# Antibody Fv variants against a Glutamicibacter helicase associated domain-containing protein

The target was a helicase associated domain-containing protein from Glutamicibacter, possibly a single domain of it.

Target sequence (residues written without a prefix): MAQWVALQRNAYRKGGMSAAKIVLLDQLQGWKVDVAQQRRDGHWRNMLNAVSAYVASTGQMPRYKTYATEHEHRLGVWLHHQHQARTENTLLSWRLAALNEAAPGWRSRS

Starting Fv (prefixes H: and L:, each chain numbered sequentially): VH: EVKLQESGPSLVKPSQTLSLTCSVTGDSVAEDDWSWIRQFPGNRLEYMGFVNHRGNTYYNPSLKSRISITRDTSKNQYYLDLNSVTTEDTAVYYCANLLDSYWGQGTTVTVSS VL: DIELTQSPATLSVTPGNSVSISCRASQSIDDDYGQDRLFWYQQKSHESPRLLIKYAETLESGIPSRFSGSGSGTDFTLSINSVETEDLAVYFCQQYSEHLYTFGGGTKLEIK

The predicted pose of the binder on its target:
């Protein structure tokens, strides 16, 4: 079942699926959803939420070089990798927008 | 530009202490975590440990009582001491900052009588 | 300590074909937020390791898009689509947990 659904998602993505078959598959709730990508994006959002909470509780961005705790270090390393992605223009636009909203000033502070 | 450079002896006798220096330019040893990694013949990498921004150290348990990592922030250097070496300690030794992916070129140390 | 087991130890491929390299962790390496702290490195002969993939799936800048990473929890995969001759190297997975970095045993990719 799951393997068969994955094959249908590939066919749909490639544009080779008839309208009649799409209508039948639409009865399967969520068949078009890329579950693996959805999980990866959810994990990314969890890390952003943790950074936002850290800033709310401490008043500063988590640091990766001069961190005080392992919790701060974990968040600081993740944030540092977002900085690298932004500088290299590989940060997805929705992720950049989410960082700007949830952790304003993240680009200017370390 | 950040550069890491290993230095020290290429030959050490069994039972002696292996002592290496990593010289860092373009970044501060007083900040961040600074690591030692070694690579055995046959390509296996072994993480040895690091010294952090407070001078605290964390070591691979397999090396526990034999290893010491120290630093001199005024010289911007950090050091590896590995006591009581055997021929099984023959490897290429790297200094590295893994967070920013800076690696030295590596230095080959042979333990042989 | 978390152990990383890579398979296969050696892989031989004709250019243009695709390969997958497995890395299995002895226990889950995701953090409290579900983020896997798993990284992939490439090491060519006489060179230091080069970072390819961050957090299991994120391609490092400057790395060709034929490289990709997947997996979660304990099982991770590095995939190389349409292997090129310059991909001859040893590939390592690496994790960071509990103050220590751990490397997998390596996978040597040979080009036929």

All structures and outcomes described here were computed, and none was measured in an experiment.

1. H:R54K, in CDR-H2, was predicted to be tolerated, with no real change from the starting design. The starting Fv had no reliably modelled position on the target, so there were no old contacts to compare. H:Lys54 hydrogen-bonded to the backbone of Ala68, but trading one long, positive side chain for another brought no benefit. The starting design remained the parent sequence.

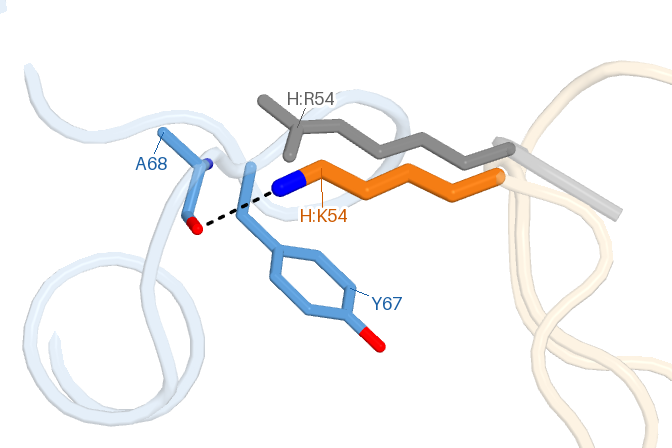
H:R54K beside Tyr67 and Ala68, with the old side chain in gray, the new one in orange and target residues in blue. Each close-up shows one of several predicted models, with close polar atoms joined by dashes; the text follows the consensus of the predictions, so the two can differ.

2. H:L99V, in CDR-H3, was predicted to be highly advantageous. Where the parent sequence had lacked a settled placement, H:Val99 now rested against Tyr64 and Val77, and its backbone hydrogen-bonded to His81. Valine is hydrophobic like leucine but shorter, and branches closer to the backbone, so it probably fitted a space that leucine could not. This variant became the parent sequence.

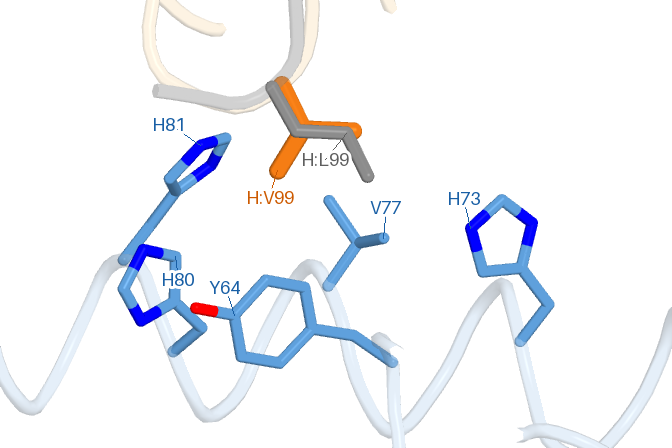
H:L99V with Tyr64, His73, Val77, His80 and His81 of the target.

3. H:V99A was damaging in the prediction. H:Ala99 still touched Tyr64 and kept the backbone hydrogen bond to His81, but no longer reached Val77. Among other shifts, the neighbouring H:Asp100 exchanged its hydrogen bond with Gln84 for one with Tyr64. A lone methyl group seemed too small to fill this hydrophobic spot, and valine was kept.

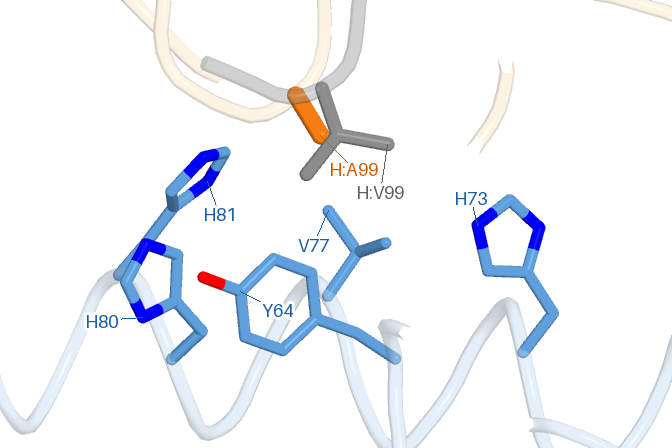
H:V99A shown among Tyr64, Val77, His80 and His81.

4. The CDR-L1 pair L:Y33S/L:Q35Y was predicted to be tolerated, without gain. L:Tyr33 had lain against Met47, Ala50, His71, Arg74 and Leu75 and hydrogen-bonded to His71. The smaller serine touched only Asn46 and Met47, with a backbone hydrogen bond to Asn46. L:Gln35 had touched Met47 and hydrogen-bonded to Trp78, whereas tyrosine there spread across His43, Trp44, Met47 and Trp78. Packing gained at one position may have offset packing lost at the other, or both changes may have mattered little. Neither was kept.

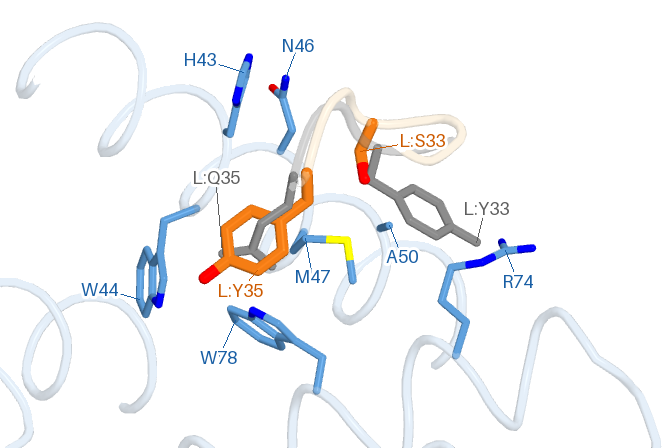
L:Y33S/L:Q35Y near His43, Trp44, Asn46, Met47, Ala50, Arg74 and Trp78.

5. H:R54K, now in the presence of H:Val99, was predicted to be neutral. The arginine had only grazed Tyr67 and Ala68, while the lysine hydrogen-bonded to the Ala68 backbone. Nearby, a backbone hydrogen bond between H:Glu31 and Thr66 replaced one between H:Asp32 and Lys65. These and other small rearrangements apparently balanced out, and the parent sequence stood.

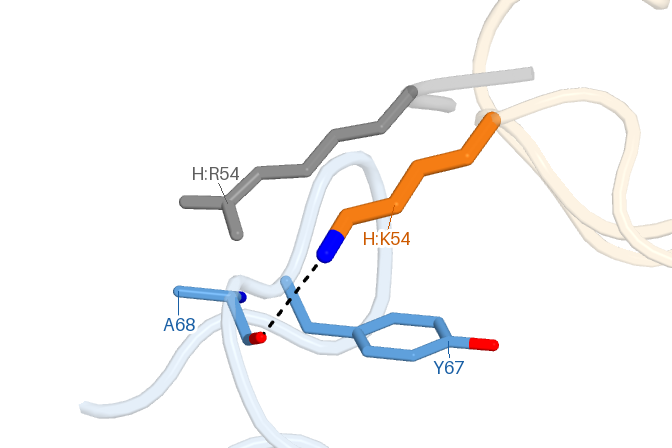
H:R54K next to the target loop residues Tyr67 and Ala68.

6. L:R37W, in CDR-L1, was predicted to be advantageous. L:Arg37 had pressed against Arg74, placing positive charges close together. Tryptophan kept the contact with Arg74 and extended it to Val77 and Trp78. The gain probably came from removing the repulsion and laying a broad, uncharged ring on this helix. It came despite the loss of a salt bridge from L:Asp32 to Arg74 and a hydrogen bond from L:Gln35 to Trp78. The edit joined the parent sequence.

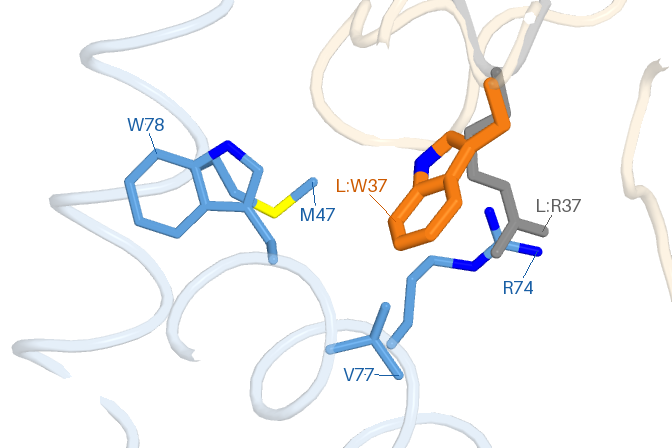
L:R37W with Met47, Arg74, Val77 and Trp78.

7. For L:Y33V, the prediction was a tolerated change with no advantage. Valine preserved the backbone hydrogen bond to Asn46 and the packing against Asn46 and Met47, but gave up the tyrosine's reach to Ala50 and His71. L:Trp37 also slipped away from Trp78. The outer contacts of the tyrosine ring therefore appeared dispensable. The edit was not carried forward.

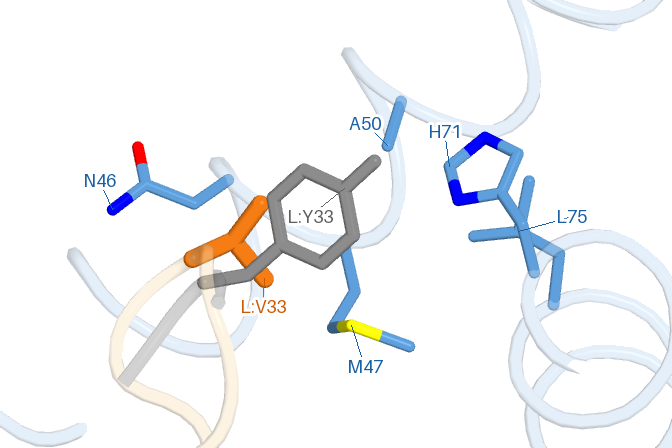
L:Y33V alongside Asn46, Met47, Ala50, His71 and Leu75.

8. H:D27N, in CDR-H1, was predicted to be tolerated and left the design about level. H:Asp27 had formed a salt bridge with Lys65, whereas the uncharged asparagine made no lasting contact with the target. H:His53 came to rest on Lys65, and H:Glu31 lost its packing against Thr66. The salt bridge seemed to contribute little, as is common for charge pairs that water can reach. The parent sequence was unchanged.

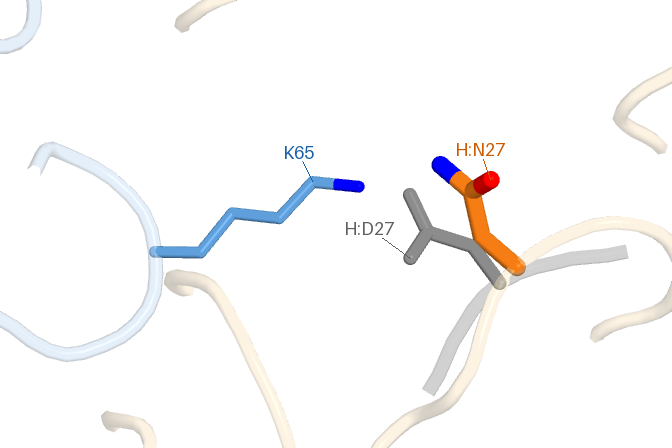
H:D27N and the target's Lys65.

9. Together, H:E31I/L:S61T were predicted to be damaging. In CDR-H1, H:Glu31 had touched Thr66 and shared a backbone-to-backbone hydrogen bond with it; isoleucine lay against Lys65 and Thr66 without that bond. In CDR-L2, threonine kept the serine's contact with Glu88 and added a hydrogen bond. Elsewhere, H:Asn52 gained a hydrogen bond to Tyr67 and L:Glu57 lost a salt bridge with Arg95. These mixed changes did not clearly explain the decline, and neither edit could be blamed alone. Both were dropped.

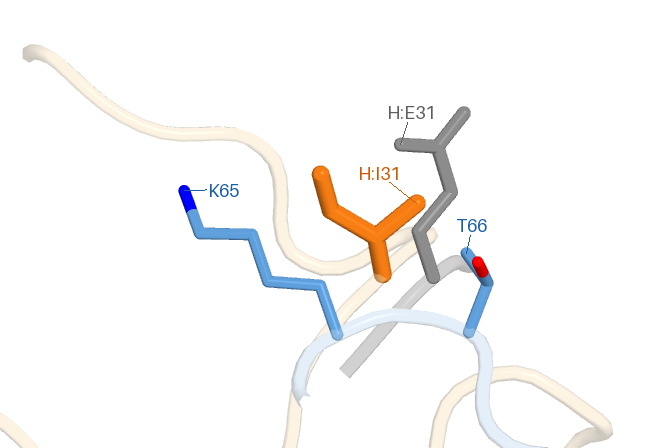
H:E31I beside Lys65 and Thr66.

10. L:S97T, in CDR-L3, made no appreciable predicted difference. Serine and threonine alike only brushed Arg74, so the added methyl group presumably had little to engage. The neighbouring L:Tyr96 gained a backbone hydrogen bond to Arg74 without lifting the result, and the parent sequence was retained.

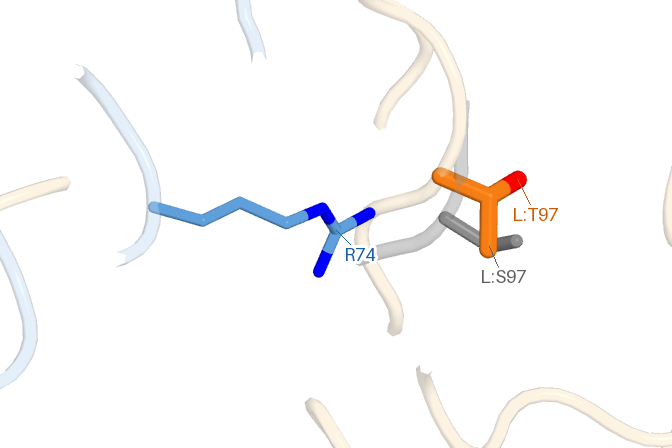
L:S97T shown with Arg74.

11. H:R54K, tried with L:Trp37 now in place, was predicted to be tolerated but no better. This time lysine, like arginine, made only glancing contact with Tyr67 and Ala68. The position seemed to lie at the rim of the interface, where either positive side chain served equally well. Arginine stayed.

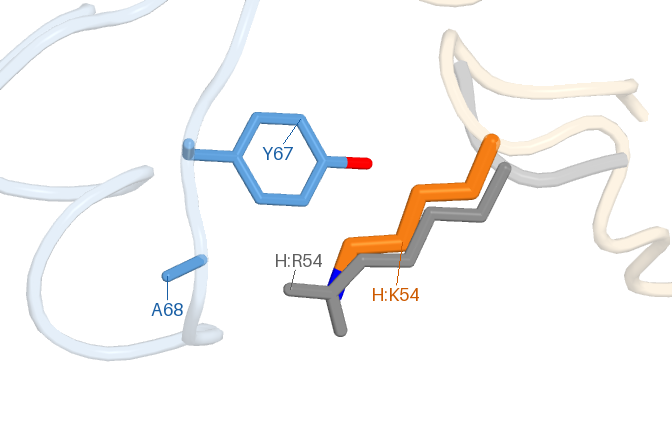
A close view of H:R54K, Tyr67 and Ala68.

12. H:V99P was predicted to be severely damaging. The backbone hydrogen bond to His81 survived, but the valine's packing against both Tyr64 and Val77 disappeared. Proline curls back onto its own backbone and restricts the shape of a loop, so it probably could not present a hydrophobic surface where valine did. The hydrogen bond alone appeared insufficient, and the edit was discarded.

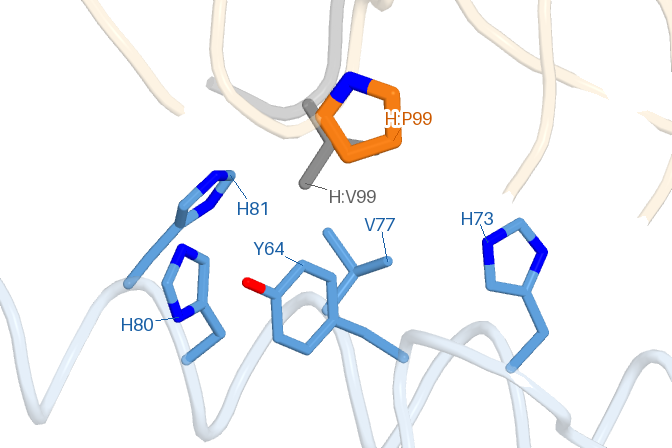
H:V99P surrounded by Tyr64, His73, Val77, His80 and His81.

13. L:S61K came out as neutral in the prediction. Lysine touched Glu88 just as serine had, and formed no salt bridge with it despite their opposite charges. A flexible lysine near an acid need not settle into a pair with it, which may be why nothing was gained. The parent sequence kept its serine.

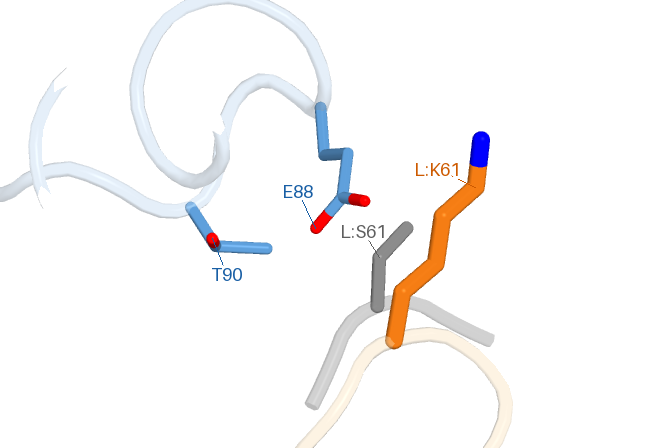
L:S61K near Glu88 and Thr90.

14. The variant L:W37Y/L:Y96D was predicted to be damaging. L:Tyr37 reached only Arg74, losing the tryptophan's contacts with Val77 and Trp78. In CDR-L3, L:Tyr96 had lain against Arg74 and hydrogen-bonded to Glu70; aspartate scarcely met Arg74 and made no salt bridge with it. L:His99 picked up a hydrogen bond to Glu70. Reduced aromatic cover of this helix was a plausible cause, though the share of each edit was unknown. Neither was adopted.

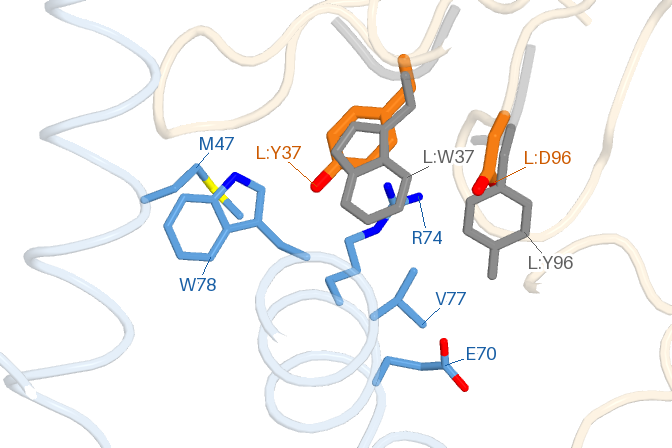
L:W37Y/L:Y96D with Met47, Glu70, Arg74, Val77 and Trp78.

15. L:G34E/L:H99R was predicted to be an advantageous combination. In CDR-L1, L:Gly34 had offered His43 only a backbone hydrogen bond, to which glutamate added a side-chain hydrogen bond and packing. In CDR-L3, L:His99 had simply touched Glu70, while arginine added a salt bridge and a backbone hydrogen bond. Elsewhere, H:Asn52 gained a hydrogen bond to Tyr67 and L:Glu57 lost its salt bridge with Arg95. Each new side chain found a complementary polar partner, so either or both could have produced the gain. Both entered the parent sequence.

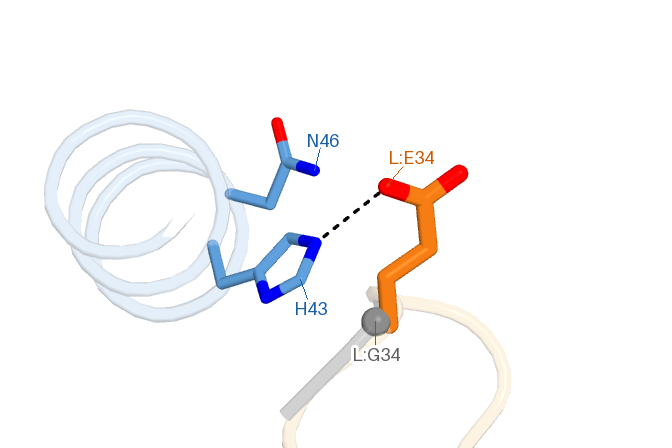
L:G34E beside His43 and Asn46.

16. With L:W37Y/L:E98S, the predicted effect was damaging. Tyrosine again kept Arg74 but fell short of Val77 and Trp78. In CDR-L3, L:Glu98 had only skimmed Glu70 and Arg74, and serine stayed in faint contact with Arg74. The same packing loss had appeared in variant 14, which pointed toward the smaller ring at position 37, although L:W37Y was never tested alone. The pair was set aside.

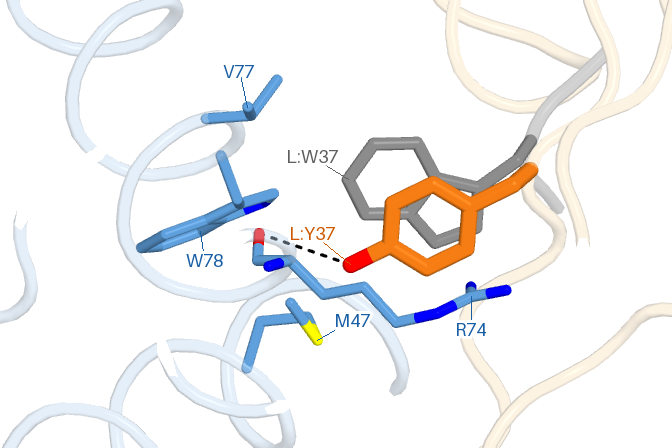
L:W37Y shown with Met47, Arg74, Val77 and Trp78.

17. L:Y55R, in CDR-L2, was predicted to be damaging. L:Tyr55 had rested against Trp78 and His81 and hydrogen-bonded to His81. Arginine maintained both kinds of contact with His81 but lost Trp78. CDR-H3 also lost the hydrogen bonds from H:Val99 to His81 and from H:Asp100 to Gln84. New hydrogen bonds elsewhere, including one from L:Lys54 to Gln84, apparently did not compensate, and tyrosine was retained.

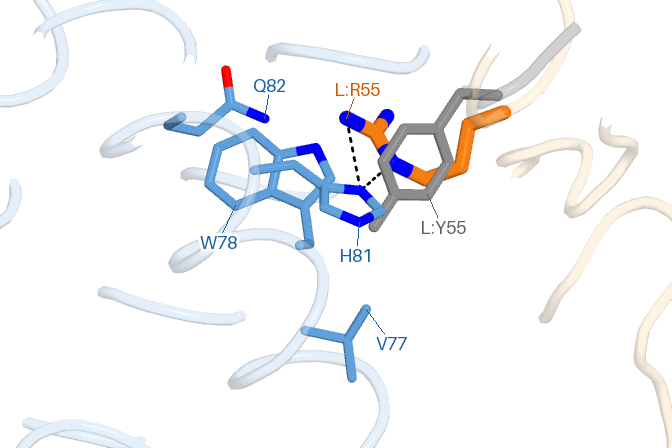
L:Y55R among Val77, Trp78, His81 and Gln82.

18. L:Y55I was also a damaging edit by prediction. Isoleucine touched His81 but neither hydrogen-bonded to it nor reached Trp78, and the same CDR-H3 hydrogen bonds were lost as with arginine. Since neither a charged nor an aliphatic replacement sufficed, the tyrosine ring probably mattered for spanning Trp78 and His81, and perhaps for keeping CDR-H3 seated. The parent sequence did not change.

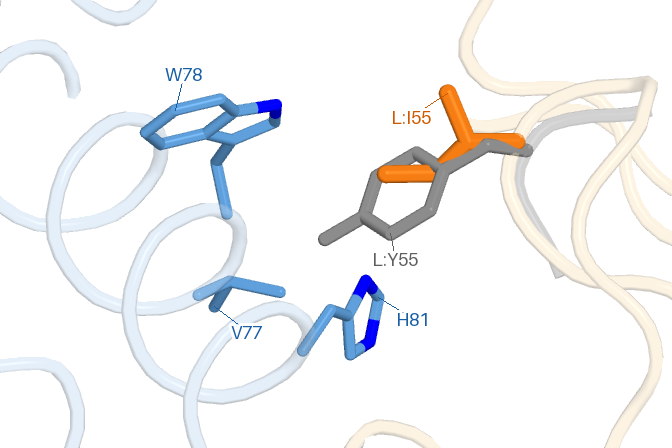
L:Y55I next to Val77, Trp78 and His81.

The best design was variant 15, which carried H:L99V/L:G34E/L:R37W/L:H99R. It was predicted to be far better than the start and had a confidently modelled interface.

Its sequence was: VH: EVKLQESGPSLVKPSQTLSLTCSVTGDSVAEDDWSWIRQFPGNRLEYMGFVNHRGNTYYNPSLKSRISITRDTSKNQYYLDLNSVTTEDTAVYYCANLVDSYWGQGTTVTVSS VL: DIELTQSPATLSVTPGNSVSISCRASQSIDDDYEQDWLFWYQQKSHESPRLLIKYAETLESGIPSRFSGSGSGTDFTLSINSVETEDLAVYFCQQYSERLYTFGGGTKLEIK

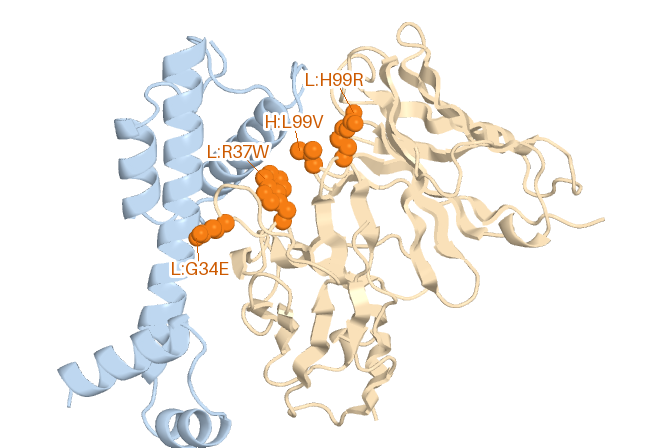
The whole final complex, with the target in pale blue, the binder in pale orange and the side chains that differ from the start as orange spheres.

Overall, the predictions favored a binder that fitted closely against Tyr64 and the helical face bearing Arg74, Val77, Trp78 and His81. The clearest preference was for a compact, branched hydrophobic side chain, H:Val99, against Tyr64 and Val77. Aromatic rings covered the rest of that face, with the large, uncharged L:Trp37 across Arg74, Val77 and Trp78, and L:Tyr55 across Trp78 and His81. Around this core, the predictions favored complementary polar partners, L:Glu34 for His43 and L:Arg99 for Glu70, although these were tested only together. H:Asp27, H:Arg54, L:Tyr33, L:Ser61 and L:Ser97 each accepted the single edit tried there, without gain.

The choices to avoid, as predicted, were leucine, alanine or proline in place of H:Val99, an arginine facing Arg74 in place of L:Trp37, and arginine or isoleucine in place of L:Tyr55. The pair H:E31I/L:S61T was also disfavored, as were both pairs that reduced L:Trp37 to tyrosine.